Engineer: A lone arginine juts from a helix beside the strands that form most of this site. The target is a putative exported protein from Yersinia.

Target sequence: MAQPYAQEITRAQSLNLQKVGTVSAQVFGSPMDIEAEIKRRANASGAPYYLIIMMSDSVYPGIWYANALLYK

Starting minibinder, 89 residues: SLLLGILMIAAAIAMFINMAKYAKLKNKKLKKILKKYEKIFKKRLKEFEATKDKKEQKRIYDEFQDEQDKMWDELYDAVEEAEAEAANQ

The predicted pose of the binder on its target:
């Protein structure tokens, strides 16, 4: 029941938080699909906050890659 | 599917390689981290390609994801150290 929903933050918001890890992901689809997958993985990690630092499908169009820093 | 899983892993590896070239990494620690994980990721891709069992495919993919996350942790920590050293000069 008490599973927190990780919230995307800005770089400015991260300055007062403690980095606790990273997550990465790759999915076929759209930018919304990779954003959802990063949020899902951040939630699974238990971190309350995440900051996406890279998101691209430039290598294989349609296959999106992203990574994010996790904060508490 | 097997083919889509292969492409997703290959895309992650290609993005990792592109990032390393783009960053113009001259730091020996950063180069060692990147070389270590390049070997690990390429091995995982070959294991994924060779596996017919869906349960094994998921295990290999999940382990690849954990290794990728750990690589980014090591890499970003090393970059922070290098940037701190440069600013101190």
């Amino acid at each position: 029941m008490a599973q927190p929903y990780a919230q995307e933050i800005t770089r400015a918001q991260s300055l007062n938080l403690q980095k606790v890890g990273t997550v990465s992901a790759q999915v076929f689809g759209s930018p919304m699909d990779i954003e959802a997958e990063i949020k899902r993985r951040a939630n699974a990690s238990g971190a309350p906050y995440y900051l996406i630092i890279m998101m691209s499908d430039s290598v294989y169009p349609g296959i999106w890659y992203a990574n994010a820093l996790l904060y508490k | 599917s097997l083919l889509l899983g292969i492409l997703m892993i290959a895309a992650a590896i290609a993005m990792f390689i592109n990032m390393a070239k783009y960053a113009k990494l001259k730091n020996k620690k950063l180069k060692k981290i990147l070389k270590k994980y390049e070997k690990i990721f390429k091995k995982r891709l070959k294991e994924f390609e060779a596996t017919k069992d869906k349960k094994e495919q998921k295990r290999i993919y999940d382990e690849f994801q954990d290794e990728q996350d750990k690589m980014w942790d090591e890499l970003y920590d090393a970059v922070e150290e290098a940037e701190a050293e440069a600013a101190n000069q």

How do they fit together?

Analyst: All structures and binding effects here are inferred by computation, not observed. The binder's helix 3 runs along the target's strand from Lys19 to Gln26, making hydrogen bonds, plus salt bridges to Lys19 and that arginine, Arg41. Helix 1 lays nonpolar side chains against the target's Phe28, Ile63 and Tyr65. This design is our first baseline.

Engineer: What does M8L do in helix 1?

Analyst: It is predicted to bind better and becomes the baseline. Leu8 rests against the target's Gln26 and Val27, as methionine does. Elsewhere, the binder's Met15 reaches the target's Val59 and its Glu80 pairs with Lys19, while its Gln68 loses packing against Ser24. The less flexible leucine may fill the same space at a lower cost in ordering.

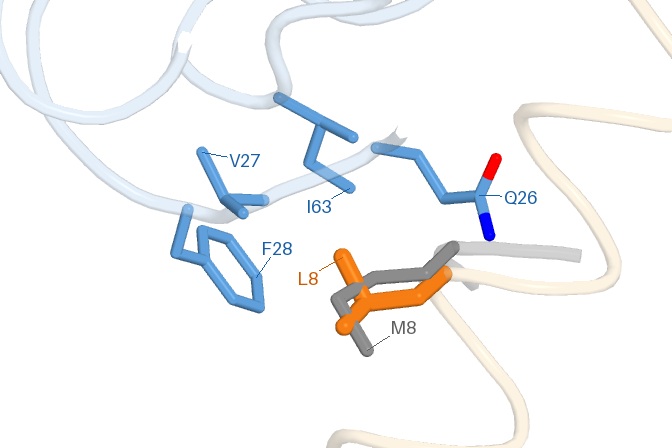
M8L, with the old side chain gray, the new one orange, and the target's Gln26, Val27, Phe28 and Ile63 blue. Dashes in these pictures mark polar contacts in a single prediction; the text follows the consensus of the predictions, so the two can differ.

Engineer: And Y76L, in helix 3?

Analyst: It scores below the baseline. The binder's Tyr76 lies against the target's Thr22 and Leu69 and hydrogen-bonds to Asn67. Leucine keeps only the Leu69 contact, suggesting that a nonpolar side chain alone cannot replace the ring and hydroxyl.

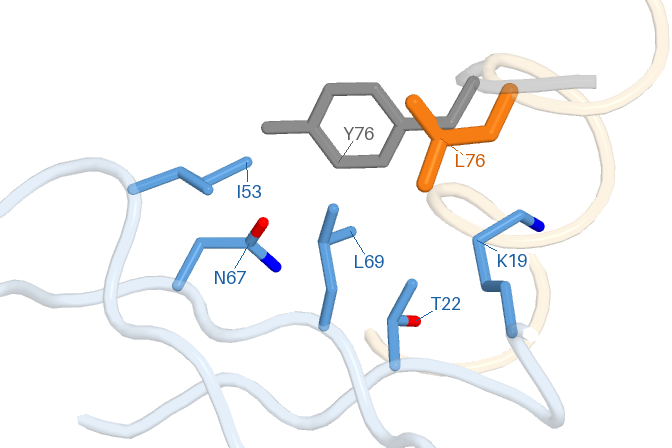
Y76L beside the target's Thr22, Asn67 and Leu69.

Engineer: What about a polar residue there, Y76N?

Analyst: Predicted binding is weaker. Asn76 only grazes the target's Lys19, Thr22 and Leu69, and the binder's Asp73 loses its hydrogen bond to the Thr22 backbone. Asparagine seems too short to stand in for tyrosine.

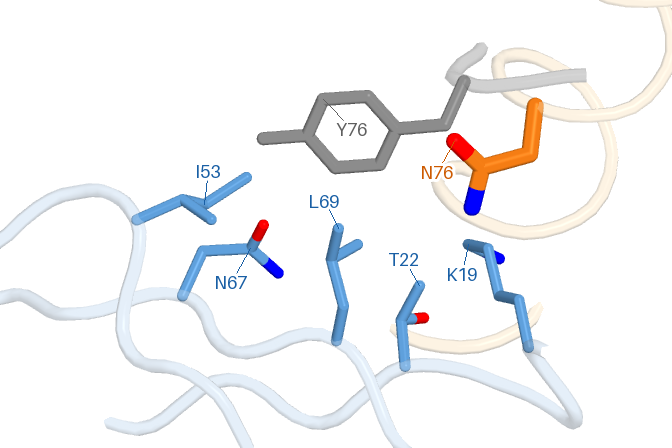
Y76N with the target's Lys19, Thr22, Asn67 and Leu69.

Engineer: And a charged one, Y76D?

Analyst: Predicted affinity is lower, so Tyr76 stays. Aspartate forms a salt bridge with the target's Lys19 but gives up tyrosine's contacts. All three replacements lose both the ring and the bond to Asn67, so either could matter.

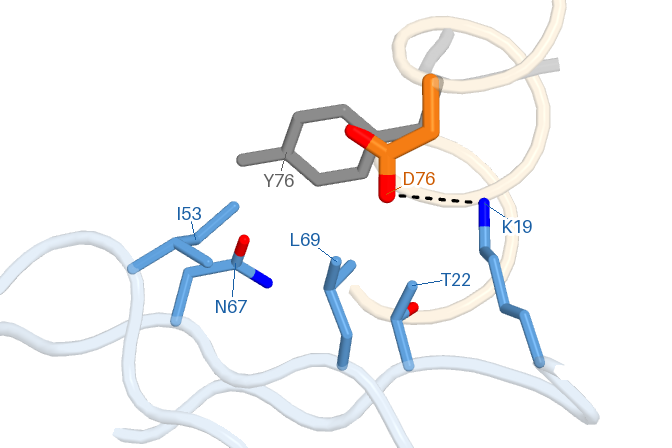
Y76D near the target's Lys19, Thr22 and Asn67.

Engineer: How does L8M+M15F+R44Y fare?

Analyst: It is predicted to bind far better and becomes the baseline, undoing the earlier leucine mutation. The binder shifts: position 8 leaves the target's Gln26 and Val27, position 15 leaves Val59 and Tyr65, and position 44, in helix 2, has no lasting contact before or after. Instead, the binder's Leu3 and Ile6 settle against the target's Phe28, and its Leu7 against Gln26. The gain may come from this reseating of helix 1, though this trial cannot credit any one mutation.

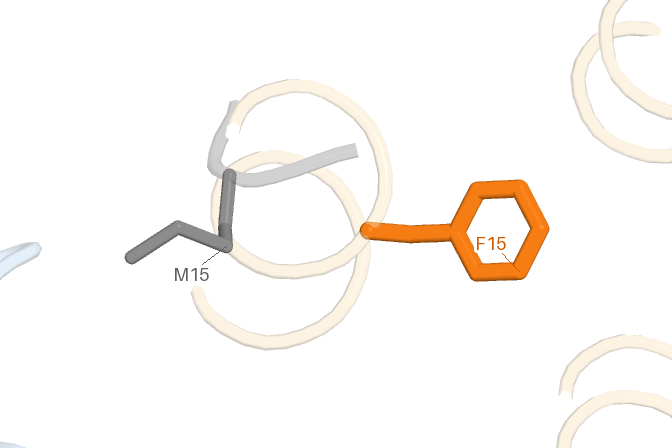
M15F, with the old binder laid onto the new pose and no target residue near enough to draw.

Engineer: What does M8L do in this setting?

Analyst: Predicted affinity is about unchanged, and Met8 stays. Neither side chain now holds a contact with the target, which may be why a mutation that helps in the earlier pose is neutral here.

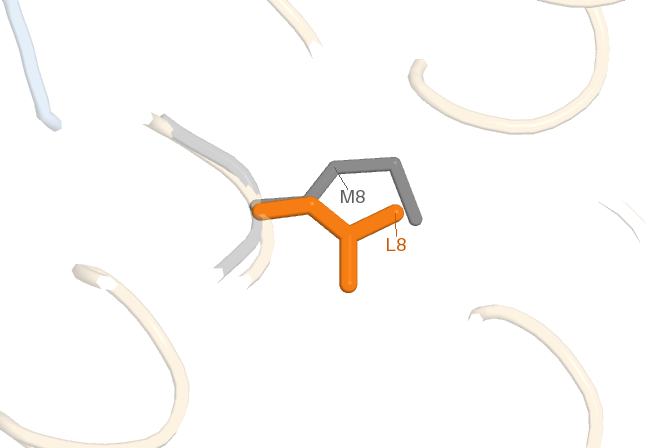
M8L, with no target residue close enough to show.

Engineer: What comes of I6L+Q68R+D69G?

Analyst: It scores far below the baseline, in a different pose. Binder position 6 comes away from the target's Phe28. In helix 3, Arg68 pairs with the target's Asp57 in place of glutamine's hydrogen bonds to Ser24 and Gln26. Gly69 loses aspartate's hold on Val23, Ser24 and Arg41, and may also loosen the helix. Any of these could contribute.

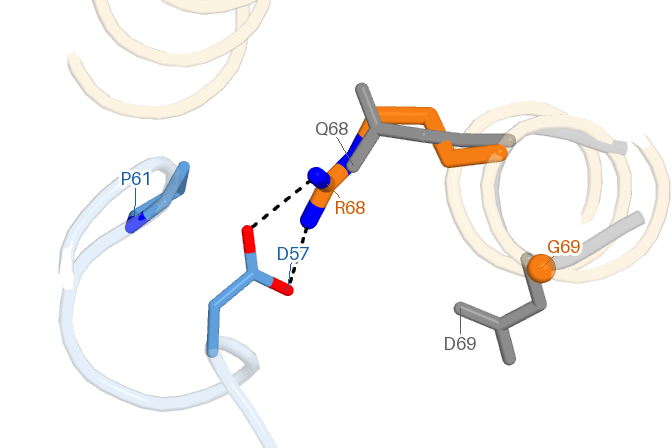
Q68R+D69G with the target's Asp57 and Pro61, the old binder laid onto the new pose.

Engineer: And V79I, further along helix 3?

Analyst: Predicted binding is much weaker. Neither residue steadily touches the target, and the binder's Trp72 even gains a hydrogen bond to the target's Asn67. The contacts don't explain this result.

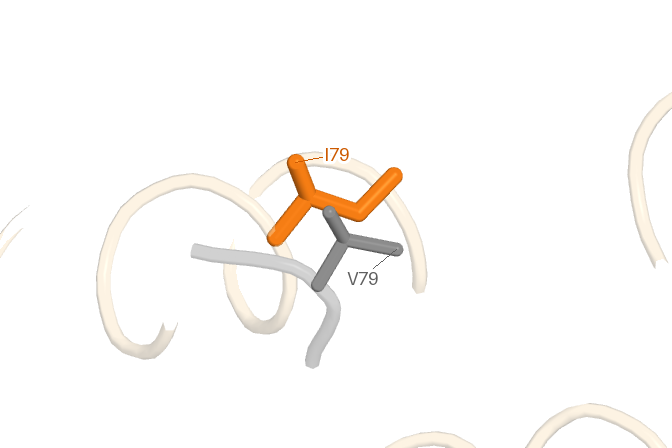
V79I, with no target residue within drawing range.

Engineer: What about M8L+F15I+F16V, all in helix 1?

Analyst: It is predicted to bind worse. None of the old side chains has a stable target contact, and Ile15 merely brushes the target's Tyr65. The binder's Gln68 gains contacts, but its Asp66 loses a salt bridge to Arg41. Removing two aromatic rings might alter the binder's own packing, though the mutations' effects are not separated.

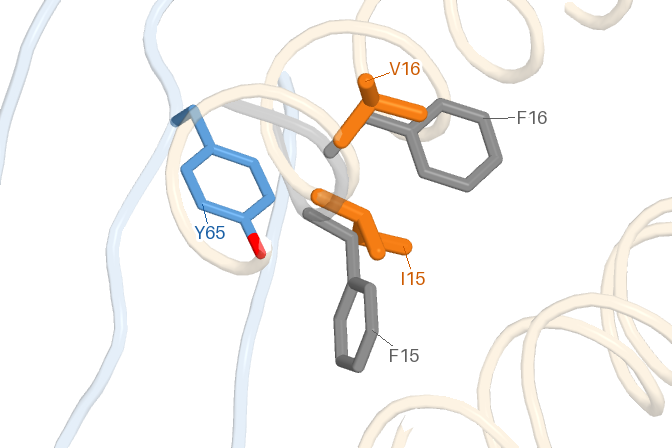
F15I+F16V beside the target's Tyr65.

Engineer: How does K31Y, in helix 2, turn out?

Analyst: Predicted affinity is far lower. Neither lysine nor tyrosine engages the target, yet the pose moves. The binder's Leu3 and Ile6 leave the target's Phe28 and its Leu7 leaves Gln26, while its Met8, Ala11 and Phe15 pick up contacts. The effect appears indirect, perhaps through the placement of helix 1.

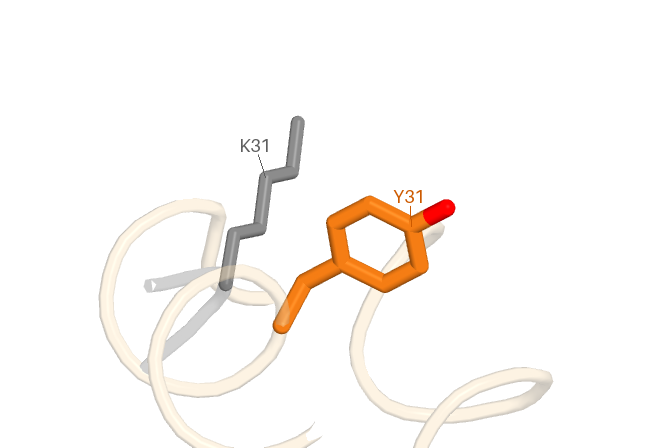
K31Y, with the old binder overlaid on the new pose and no target residue near enough to show.

Engineer: And N18K, in helix 1?

Analyst: It scores below the baseline. Asn18 sits against the target's Met54, which lysine hardly touches, and the binder's Ile6 trades the target's Phe28 for Tyr60. A charge may be poorly suited to lying beside nonpolar methionine.

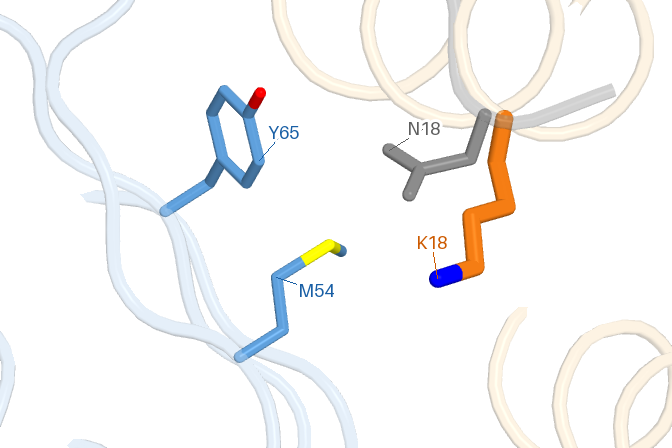
N18K near the target's Met54 and Tyr65.

Engineer: What happens with L7R+E49K+D66S?

Analyst: It is predicted to bind far worse, and the binder cannot be placed reliably. In the baseline, Leu7 covers the target's Gln26, Val27 and Phe28, Asp66 pairs with its Arg41, and Glu49 in helix 2 has no regular target partner. Charging a packing position and removing an acid are plausible causes, but there are no trustworthy new contacts to compare.

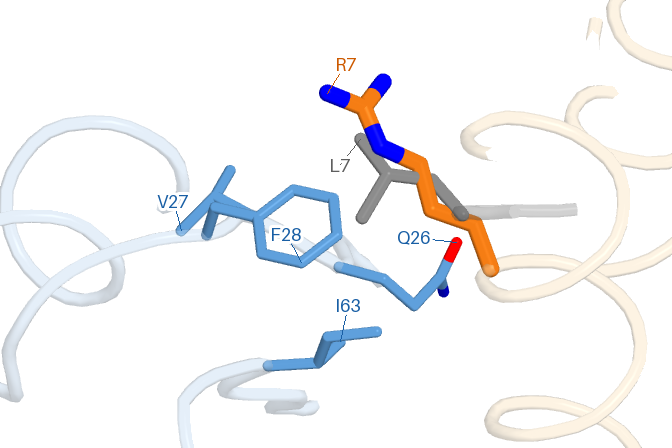
L7R with the target's Gln26, Val27, Phe28 and Ile63.

Engineer: And A11P+D66V+D73N?

Analyst: Predicted binding is far weaker. Pro11 still touches the target's Gln26, but proline tends to distort a helix. Val66 cannot keep the salt bridge to Arg41. Asn73 hydrogen-bonds to the target's Lys19 and Thr22, but lacks aspartate's charge pairing with that lysine. Helix strain, lost charges or both could be responsible.

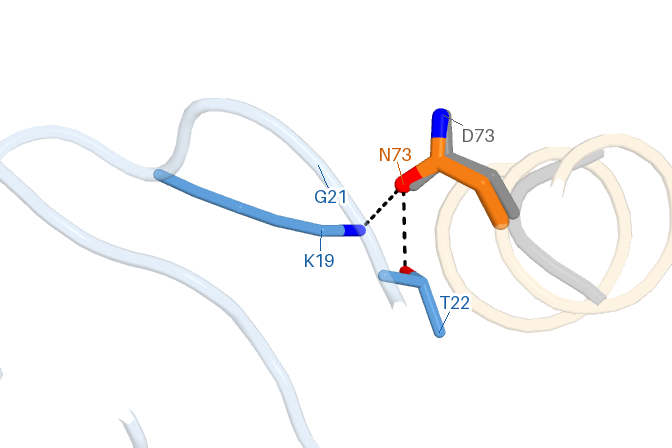
D73N beside the target's Lys19, Gly21 and Thr22.

Engineer: Where does L7I+D69Q+D73H land?

Analyst: It scores far below the baseline, with no dependable placement on the target. The mutations reshape the side chain lying against the target's Phe28 and remove acids that pair with its Arg41 and Lys19. Lost charge pairing is a reasonable guess, but no single mutation can be blamed.

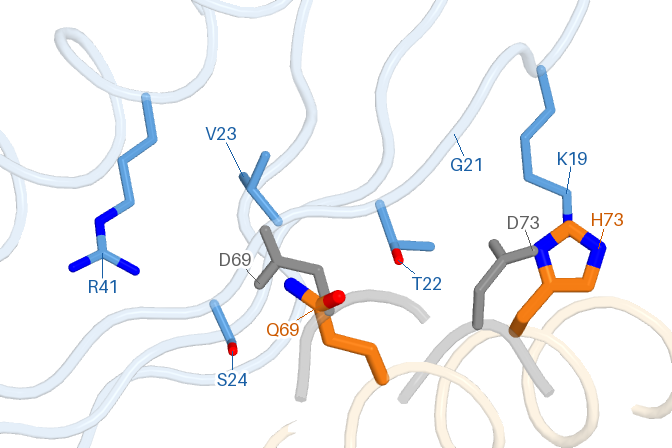
D69Q+D73H with the target's Lys19, Thr22, Ser24 and Arg41.

Engineer: What does L7Y do alone?

Analyst: Predicted affinity is much lower. Tyrosine keeps the target's Gln26 and Val27 and reaches Ile63, but hydrogen-bonds to the Phe28 backbone instead of packing against that residue. The binder's Ile6 also leaves Phe28, for Tyr60 and Ile63. The larger ring probably disturbs the fit more than its new bond repays.

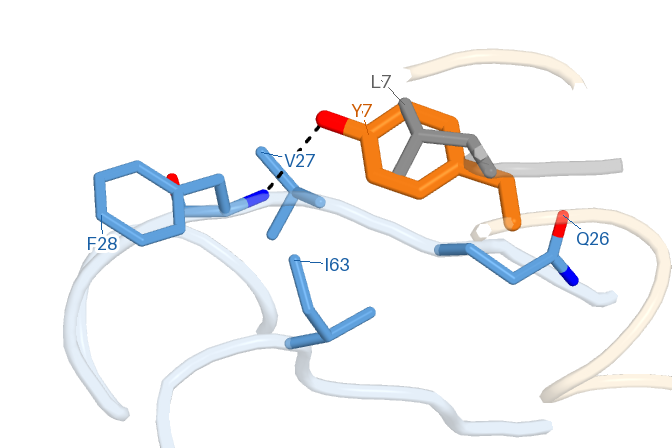
L7Y among the target's Gln26, Val27, Phe28 and Ile63.

Engineer: And Q68K?

Analyst: It is predicted to bind much worse. Glutamine's hydrogen bonds to the target's Ser24 and Gln26 give way to a salt bridge with Asp57, and the binder shifts, taking its Leu3 and Ile6 off Phe28. Arginine here finds the same partner, so a long positive side chain may draw the binder out of position. Lysine also cannot accept a hydrogen bond as glutamine can.

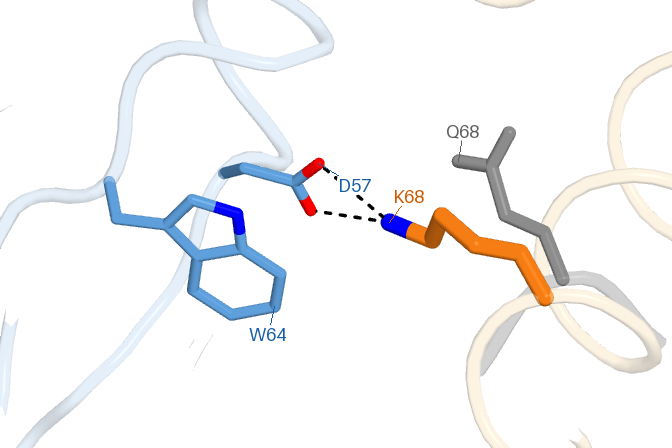
Q68K with the target's Asp57 and Trp64, the old binder laid onto the new pose.

Engineer: What about the reversion F15M?

Analyst: It scores far below the baseline. Met15 touches the target's Met54, Val59 and Tyr65, whereas Phe15 has no persistent contact. But helix 1 slips toward its starting arrangement, with Leu4 and Met8 engaging as Leu3, Ile6 and Leu7 lose contacts. This isolates Phe15 as important to the baseline, probably through the pose it favors.

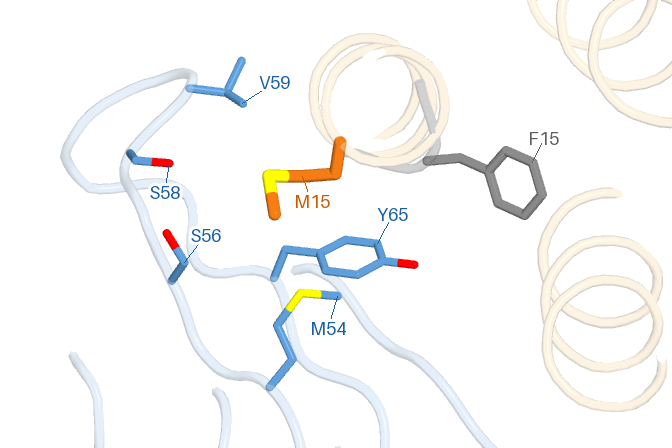
F15M near the target's Met54, Val59 and Tyr65.

Engineer: And D69E?

Analyst: Predicted binding is much weaker. Glutamate keeps the contact with the target's Val23, the bond to the Ser24 backbone and the salt bridge to Arg41, but loses the hydrogen bond to the Ser24 side chain. With charge unchanged, the extra methylene seems to spoil a close geometric fit.

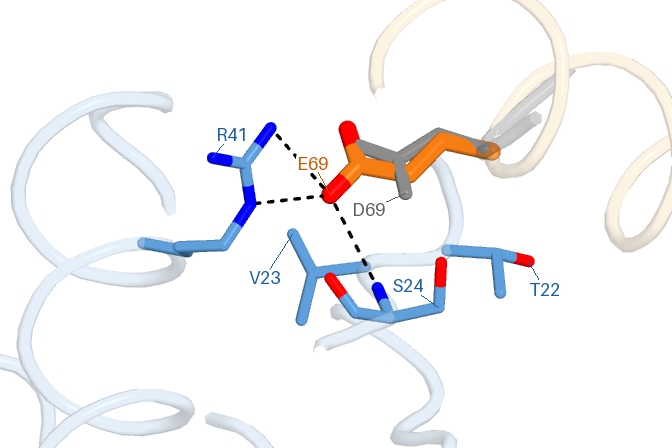
D69E beside the target's Val23, Ser24 and Arg41.

Engineer: Which design is best overall?

Analyst: The one that differs from the start by M15F+R44Y. It is predicted to bind far better than the starting design, with a confidently modelled interface.

Its sequence: SLLLGILMIAAAIAFFINMAKYAKLKNKKLKKILKKYEKIFKKYLKEFEATKDKKEQKRIYDEFQDEQDKMWDELYDAVEEAEAEAANQ

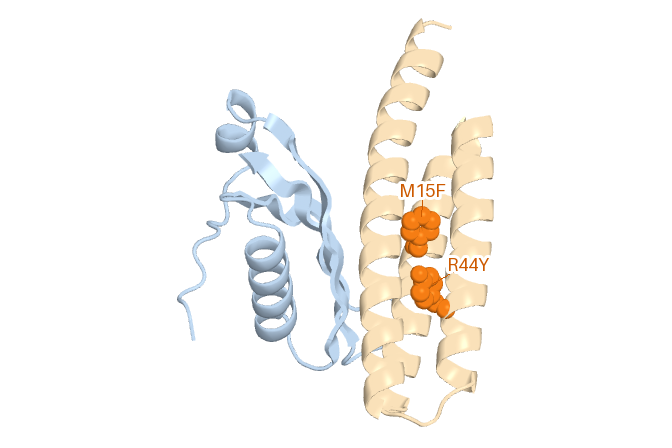
The whole final complex, with the target pale blue, the binder pale orange and the side chains that differ from the start as orange spheres.

Engineer: So what does this target want from a binder?

Analyst: The predictions favor two kinds of surface. On helix 1, aliphatic Leu3, Ile6 and Leu7 gather around the target's Phe28, and neutral Asn18 meets its Met54. Phenylalanine at binder position 15 appears to support that arrangement indirectly; the part played by Tyr44 is unresolved.

On helix 3, they favor precisely sized polar groups: glutamine at 68 for the target's Ser24 and Gln26, aspartate at 69 for Ser24 and Arg41, and tyrosine at 76 to pack against the strands and bond to Asn67. The binder's Asp66 and Asp73 pair with Arg41 and Lys19, though they change only alongside other mutations. Its Tyr61, Gln65, Trp72 and Asp77 also make contacts, but no trial varies them.

The predictions disfavor tyrosine at binder position 7, positive charge at 18 or 68, a longer acid at 69 and smaller side chains at 76. They also caution against assuming that positions off the interface, such as 31 and 79, are free to change, or that a new contact is worth displacing helix 1 from the target's Phe28.